Binder variants against a PqqD family protein

The target is a PqqD family protein with the sequence: MPEFPLTGSSSDPEQAIDPTRLDRTVLCTSSDVQGTTMDGETVLLDLRTGRYYTLNRLGSVIWEHCAGQSTIADIHTAICERFEVAPERALDDLVMVVNELLQEGLLEQERR

The starting minibinder is: SYLMVPYEPDENGNEVVYIVHPKYRYILYADGTISTYPPEYYNPEEELSEEEVRRIARRAREKVRKFEEENPDVVARR

Structure prediction before any mutation:
């Protein structure tokens, strides 16, 4: 089961990030998603569904770091450098946004 | 607030805009009505006002329109 991509099953337990592994959890954008950033905000088009998504400044910073190179912990650091926000609040928001992007199939966790 | 706004026209051409908030999903219909799906652990300090929801959705639609004008080949592939 863990070895099968289950994008058609959005409720797959493996879609949510594990909060005990943030220092080694890495995310990639889906190859079927086209994105453009305008004035610090991002428009995404999912070519599989024809759906559009927009991301605000924070979501855009998160998206920009999800190219398969940064851990969630790295992204948290980047958020705290760019925004005036308490680190605990930034982490809660980051986890929420990432889980939503995973649930929509816009992000994927790097397989192990 | 941190938002993801999916757009999905229905079979009648009505625009449905979803606004992803840390605790809520908001749906804006083409007629301008707004629906919310508050989670069972509601937190009023994080609730967006109706005005904020509409402002965010309007900005999202403007950016989508601009994306479509600048990327007709990509749009044709969807």
């Amino acid at each position: 089961m863990p070895e099968f991509p289950l994008t058609g099953s959005s409720s797959d337990p493996e879609q949510a990030i594990d909060p005990t592994r943030l220092d080694r959890t890495v995310l990639c954008t889906s190859s079927d998603v086209q994105g453009t950033t305008m004035d610090g905000e991002t428009v995404l088009l999912d070519l599989r569904t024809g759906r559009y998504y927009t991301l605000n400044r924070l979501g855009s910073v998160i998206w920009e770091h999800c190219a398969g190179q940064s851990t969630i912990a790295d992204i948290h650091t980047a958020i705290c450098e760019r925004f005036e926000v308490a680190p605990e609040r930034a982490l809660d928001d980051l986890v929420m946004v990432v889980n939503e992007l995973l649930q929509e199939g816009l992000l994927e966790q790097e397989r192990r | 607030s941190y938002l993801m706004v999916p757009y999905e026209p229905d079979e009648n051409g009505n625009e449905v805009v979803y606004i992803v908030h840390p605790k809520y999903r908001y749906i804006l219909y083409a007629d301008g009505t707004i629906s919310t799906y508050p989670p069972e652990y509601y937190n009023p300090e994080e609730e967006l006002s109706e005005e904020e929801v509409r402002r965010i959705a309007r900005r999202a639609r403007e950016k989508v329109r601009k994306f479509e004008e600048e990327n007709p080949d990509v749009v044709a592939r969807r």

Nothing here is measured in a lab; structures and outcomes alike are computed predictions.

Step 1, R25N/R77F, ranks worse than the start, which remains the parent, the best design so far. In the parent, binder Arg25 forms a salt bridge with target Glu100 and binder Arg77 rests against target Leu47. The variant cannot be placed reliably, so its contacts are unknown, and neither mutation can be blamed alone.

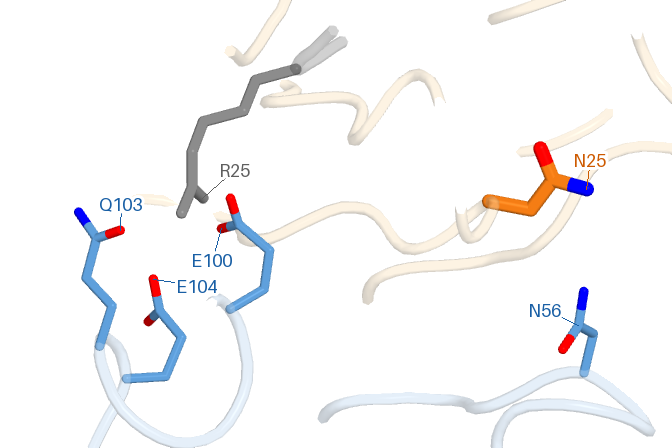
R25N laid onto the parent's pose near target Glu100, Gln103 and Glu104, with the old side chain gray, the new one orange and target residues blue. Throughout, dashed lines are the polar contacts of just the one model drawn; only those that persist from model to model count as bonds in the text.

Step 2, P6R, gives a better predicted binder and becomes the parent. Pro6, in the binder's first strand, only grazes target Tyr52. Arginine forms a salt bridge with target Glu104, hydrogen bonds to the backbone of target Pro5 and Leu6, and lies against Leu6, Arg51 and Tyr53. Binder Leu3 also gains a backbone hydrogen bond with target Asn56. Longer reach and the removal of proline from a strand probably outweigh the like charge of target Arg51.

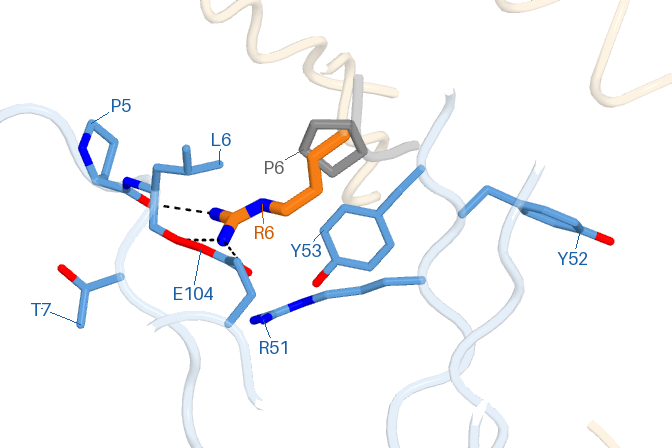
P6R among target Pro5, Leu6, Arg51, Tyr53 and Glu104.

In step 3, I27E ranks about the same and is not kept. Ile27, in the binder's third strand, touches target Phe4 and Pro5, while glutamate finds no lasting partner. This small hydrophobic contact appears dispensable.

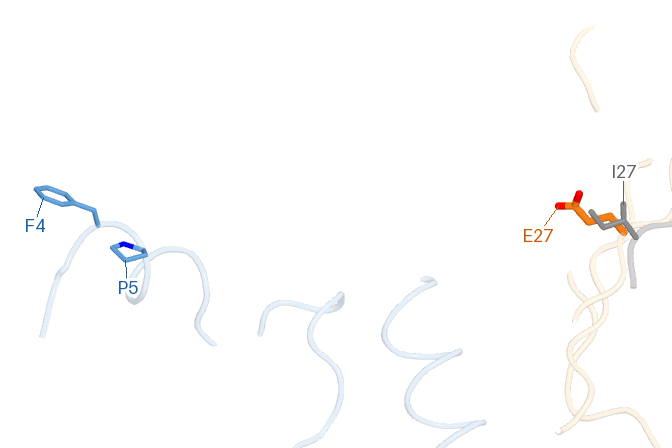
I27E beside target Phe4 and Pro5.

Step 4, S1G, leaves the ranking essentially unchanged, and the parent stays. The binder's first residue loses a backbone hydrogen bond to target Asn56, which suggests that this bond contributes little.

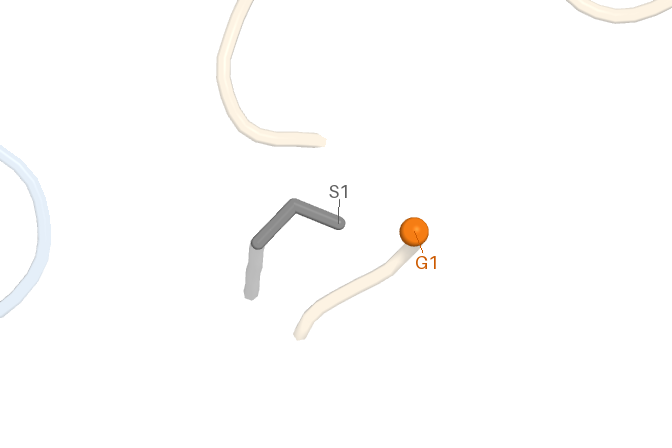
S1G, with the parent laid onto the new pose and no target residue close enough to draw.

With M4F/R6P, step 5 yields a poorer predicted binder and is dropped. Binder Met4 lies against target Leu6, Tyr53 and Leu55, whereas phenylalanine meets Thr54, and proline gives up the salt bridge to target Glu104. The pose shifts, and binder Val5 and Tyr7 lose their backbone pairing with target Thr54 and Tyr52. Disrupted strand pairing is a likely cause, though the two mutations are not separated here.

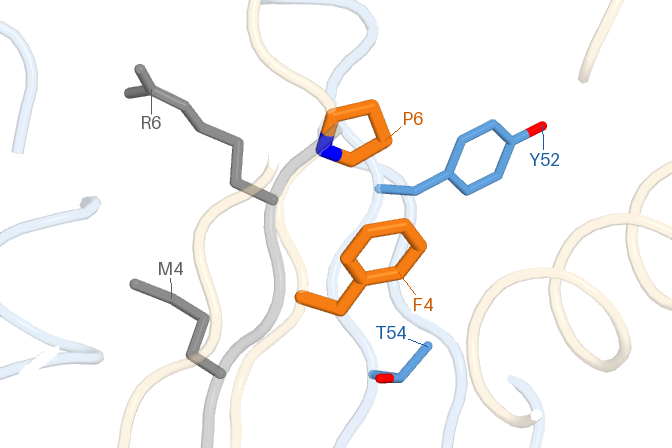
M4F/R6P near target Tyr52 and Thr54, with the parent laid onto the new pose.

Step 6, R25K, ranks level with the parent and is set aside. Lysine keeps both the salt bridge to target Glu100 and the contact with target Phe4, so either long, positive side chain seems to serve.

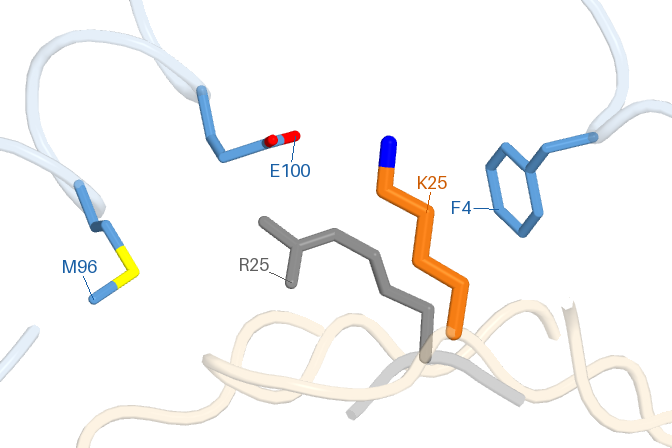
R25K with target Phe4, Met96 and Glu100.

K23L, in step 7, makes no appreciable difference, and the parent stands. Neither lysine nor leucine at this binder loop position holds a consistent contact with the target.

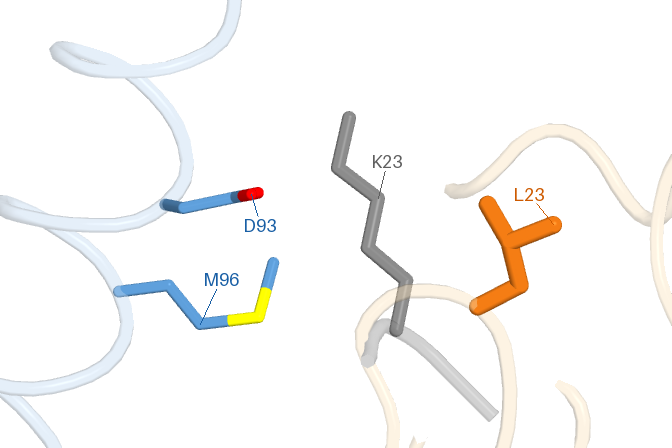
K23L near target Asp93 and Met96.

Step 8 tries F67V, which ranks about the same and is not carried forward. Phe67, on the binder's first helix, covers target Thr36, Val43, Leu45 and Tyr52. Valine keeps the first two and adds target Met38, so a smaller hydrophobic group is apparently enough on this face of the sheet.

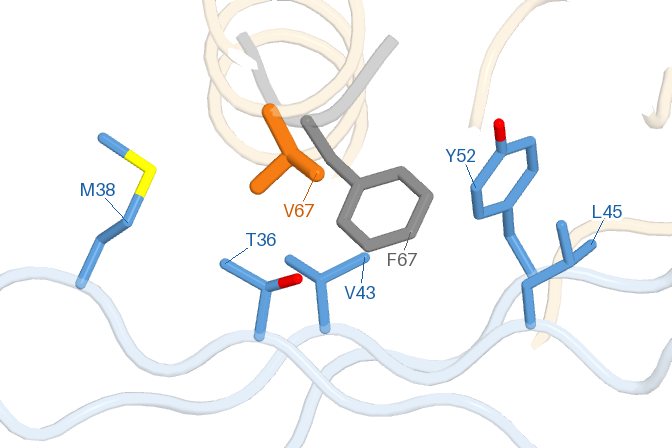
F67V against target Thr36, Met38, Val43, Leu45 and Tyr52.

In step 9, Y2R/F67Y ranks worse and is discarded. Binder Tyr2 sits against target Gly59, Met96 and Val97; arginine leaves these for a backbone hydrogen bond to target Asn56. Tyrosine at binder position 67 keeps the same partners as phenylalanine. Losing nonpolar packing at position 2 is the likelier cost, but the added hydroxyl at 67 cannot be ruled out.

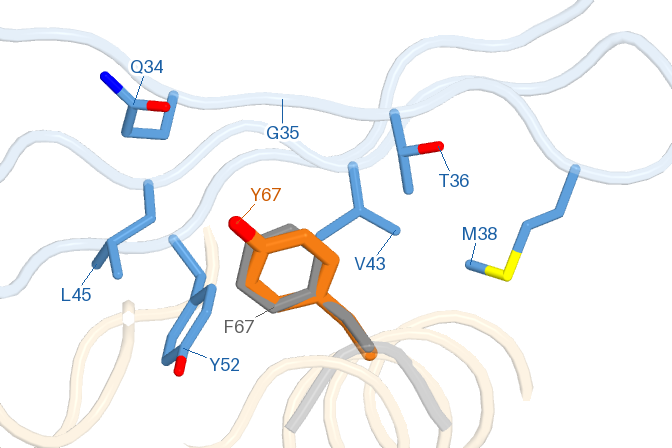
F67Y against target Thr36, Val43, Leu45 and Tyr52.

Step 10, V5H, is a poorer predicted binder, so valine stays. Histidine keeps the backbone pairing with target Thr54 and even adds a hydrogen bond to it, but neighbouring binder Met4 loses touch with target Leu55. Valine's preference for a strand may matter more than an extra polar contact.

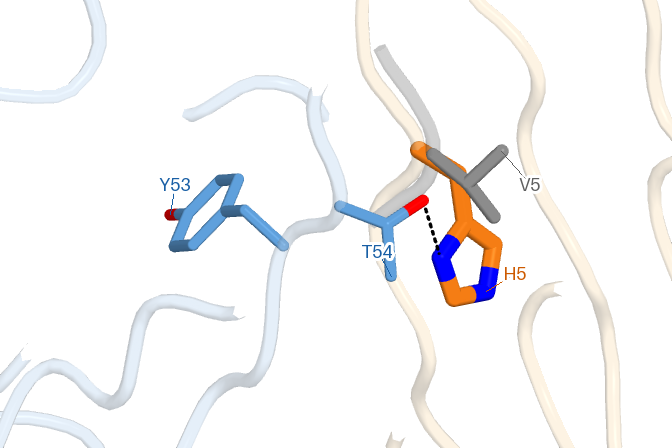
V5H beside target Tyr53 and Thr54.

The ranking holds steady for I19L in step 11, and the parent is retained. Ile19, in the binder's second strand, only brushes target Phe4, and leucine has no persistent target contact. The swap is conservative and peripheral.

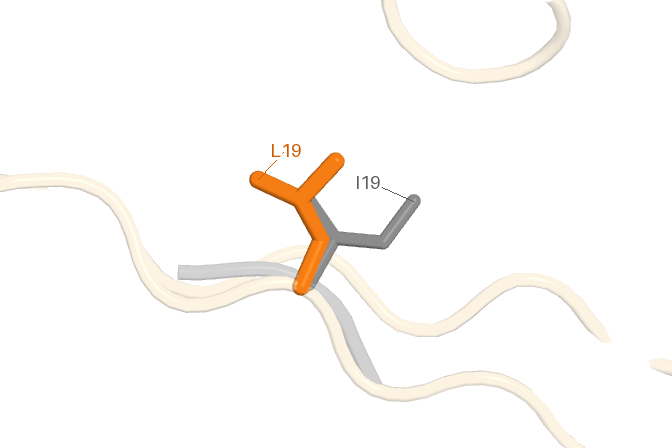
I19L, with no target residue close enough to draw.

Step 12, Y7I, ranks far better and becomes the parent. Both residues pair with target Tyr52 through the backbone. Elsewhere a few contacts with target Phe4 and Pro5 disappear and binder Lys23 approaches the like-charged target Arg89, so the contacts do not explain the large gain. A compact, hydrophobic, beta-branched residue may settle the binder's first strand better.

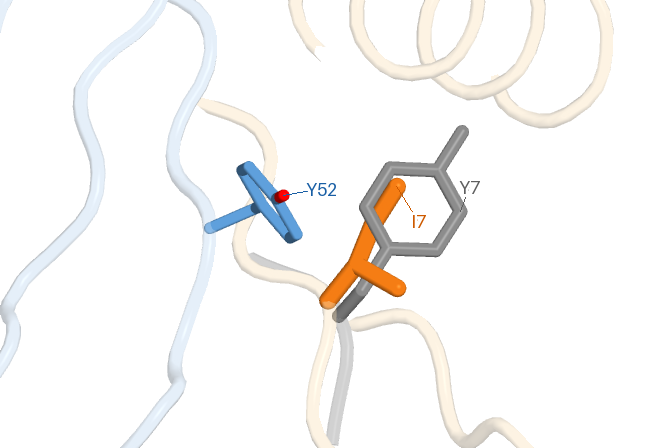
Y7I beside target Tyr52.

In step 13, I7T/H21Y ranks worse and is not kept. Threonine preserves the backbone pairing with target Tyr52, and binder position 21 has no stable target contact before or after, although binder Pro22 comes away from target Met96. Threonine is also beta-branched, so if position 7 is responsible, isoleucine's nonpolar character probably matters; H21Y leaves that uncertain.

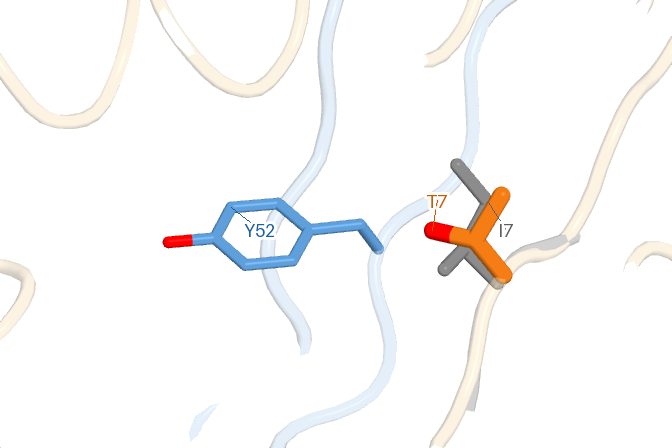
I7T beside target Tyr52.

Step 14, K23P/K63L, produces a better predicted binder, and both mutations carry forward. Proline removes the binder's positive charge near target Arg89 and only skims Arg89 and Met96. On the binder's first helix, leucine trades a salt bridge with target Glu41 for packing against Glu41 and Thr54. Binder Tyr2 also gains contact with target Ile62 and Ile79 and a hydrogen bond to the backbone of Ala90. Less repulsion and more packing could both help, and neither mutation can take sole credit.

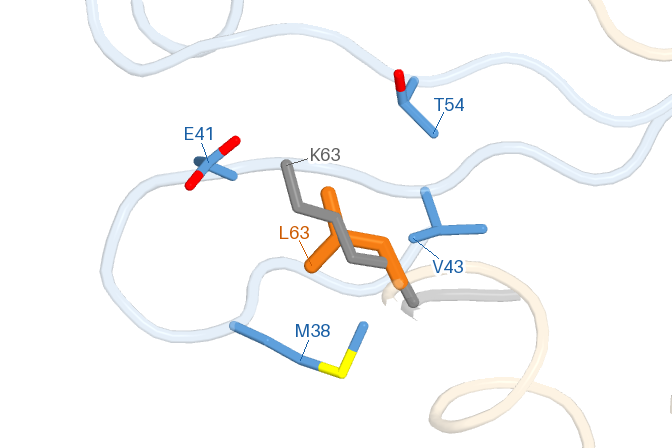
K63L among target Met38, Glu41, Val43 and Thr54.

Y2M/R77H, in step 15, ranks on a par with the parent, which stays. Methionine occupies much of tyrosine's site among the target's helices, keeping Leu58, Ile62, Asp93, Leu94 and Val97 without the hydrogen bond to Ala90. Histidine loses binder Arg77's faint contacts with target Gln34 and Leu47. Hydrophobic bulk seems to be the main need at binder position 2.

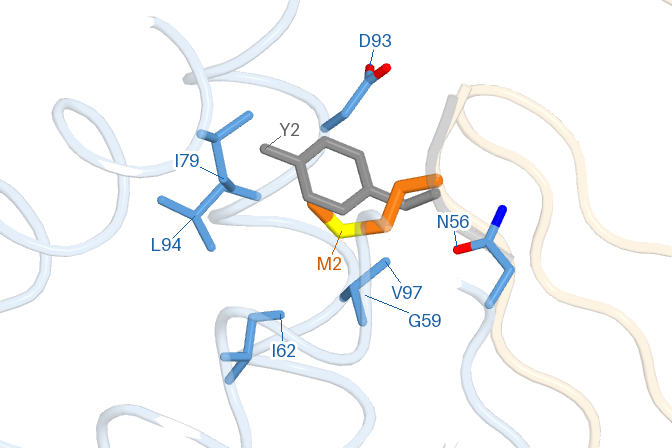
Y2M among target Gly59, Ile62, Ile79, Asp93, Leu94 and Val97.

Step 16, I27V/E70A, brings no clear change and is set aside. Valine still touches target Phe4, and alanine removes only a glancing contact between binder Glu70 and target Met38, so little of the interface is altered.

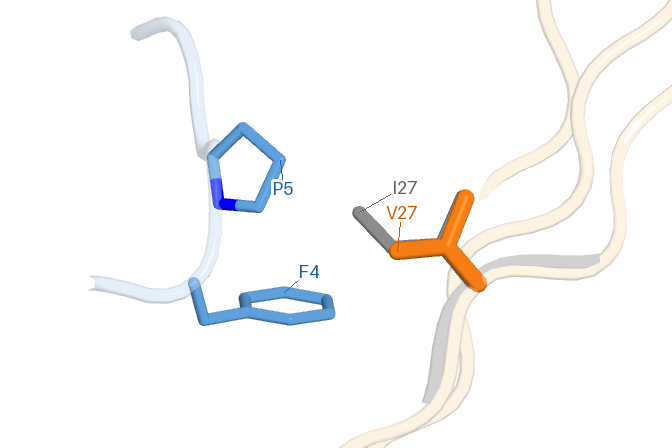
I27V beside target Phe4 and Pro5.

In step 17, L3I ranks about the same, and leucine is retained. Both residues lie against target Asn56 and make the same backbone hydrogen bonds to it, which fits a position that works mainly through its main chain.

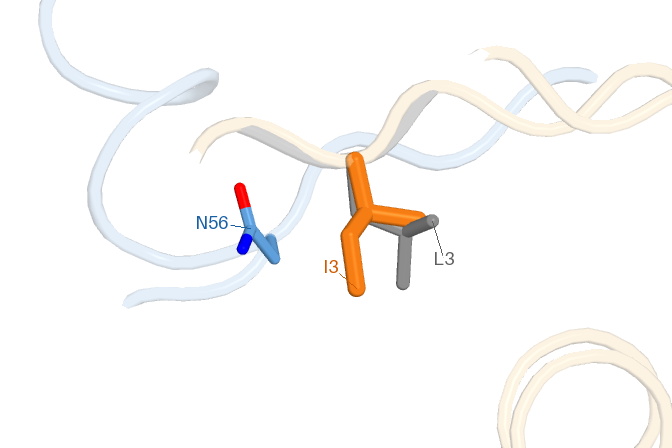
L3I beside target Asn56.

Step 18, R6P, ranks worse, so arginine stays. Proline touches target Leu6 and Tyr53 but cannot form the salt bridge to Glu104, and binder Tyr2 loses contact with target Ile62 and Ile79 along with its hydrogen bond to Ala90. This agrees with step 2 and suggests that position 6 helps seat the binder's whole N-terminal segment.

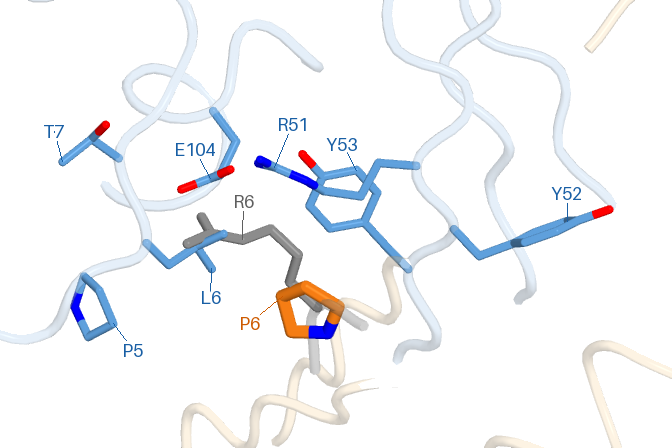
R6P among target Leu6, Arg51, Tyr53 and Glu104.

With L63A, step 19 gives a poorer predicted binder and is dropped. Binder Leu63 rests against target Glu41 and Thr54, whereas alanine scarcely reaches Val43 and Thr54. Binder Tyr2 and Pro22 also lose target Ala90 and Val97, respectively. Alanine is probably too short to fill the space between the binder's helix and the target's sheet, though this does not show which mutation drove step 14.

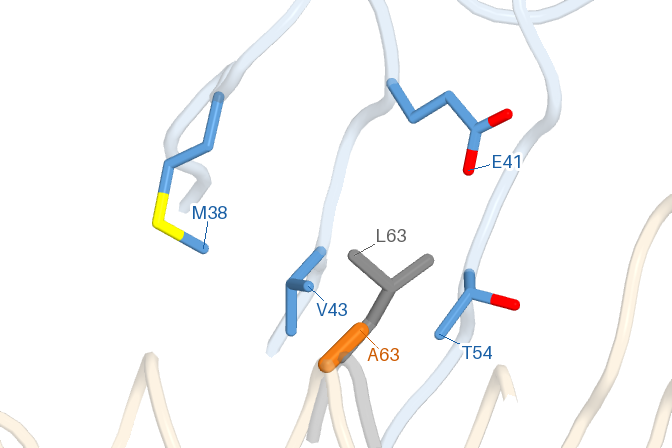
L63A among target Met38, Glu41, Val43 and Thr54.

The best design overall carries P6R/Y7I/K23P/K63L, ranks far better than the start and has a confidently predicted interface: SYLMVRIEPDENGNEVVYIVHPPYRYILYADGTISTYPPEYYNPEEELSEEEVRRIARRARELVRKFEEENPDVVARR

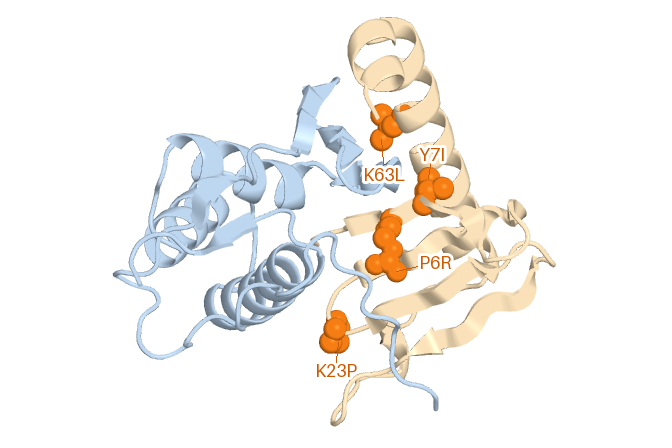
The whole final complex, with the target pale blue, the binder pale orange and the side chains that differ from the start as orange spheres.

For this target, the predictions favor a binder whose residues 3, 5 and 7 pair through the backbone with target Asn56, Thr54 and Tyr52. Along that segment they prefer valine to histidine at 5, arginine at 6 to reach target Glu104, and, by a large margin, isoleucine to tyrosine at 7. A bulky hydrophobic residue at binder position 2, tyrosine or methionine, suits the site among the target's helices, while binder Met4 lies against target Tyr53, Leu55 and Leu101; both positions are varied only alongside other mutations.

On the binder's first helix, the predictions favor leucine over alanine at 63, against target Glu41 and Thr54, and accept phenylalanine or valine at 67. Arginine and lysine serve equally at binder position 25, opposite target Glu100, and positions 1, 19 and 27 tolerate the substitutions tried. Predicted binding suffers with proline at binder position 6 or a very short side chain at 63. Less certainly, the predictions also argue against a charged residue at binder position 2, a small polar one at 7 and a positive charge close to target Arg89.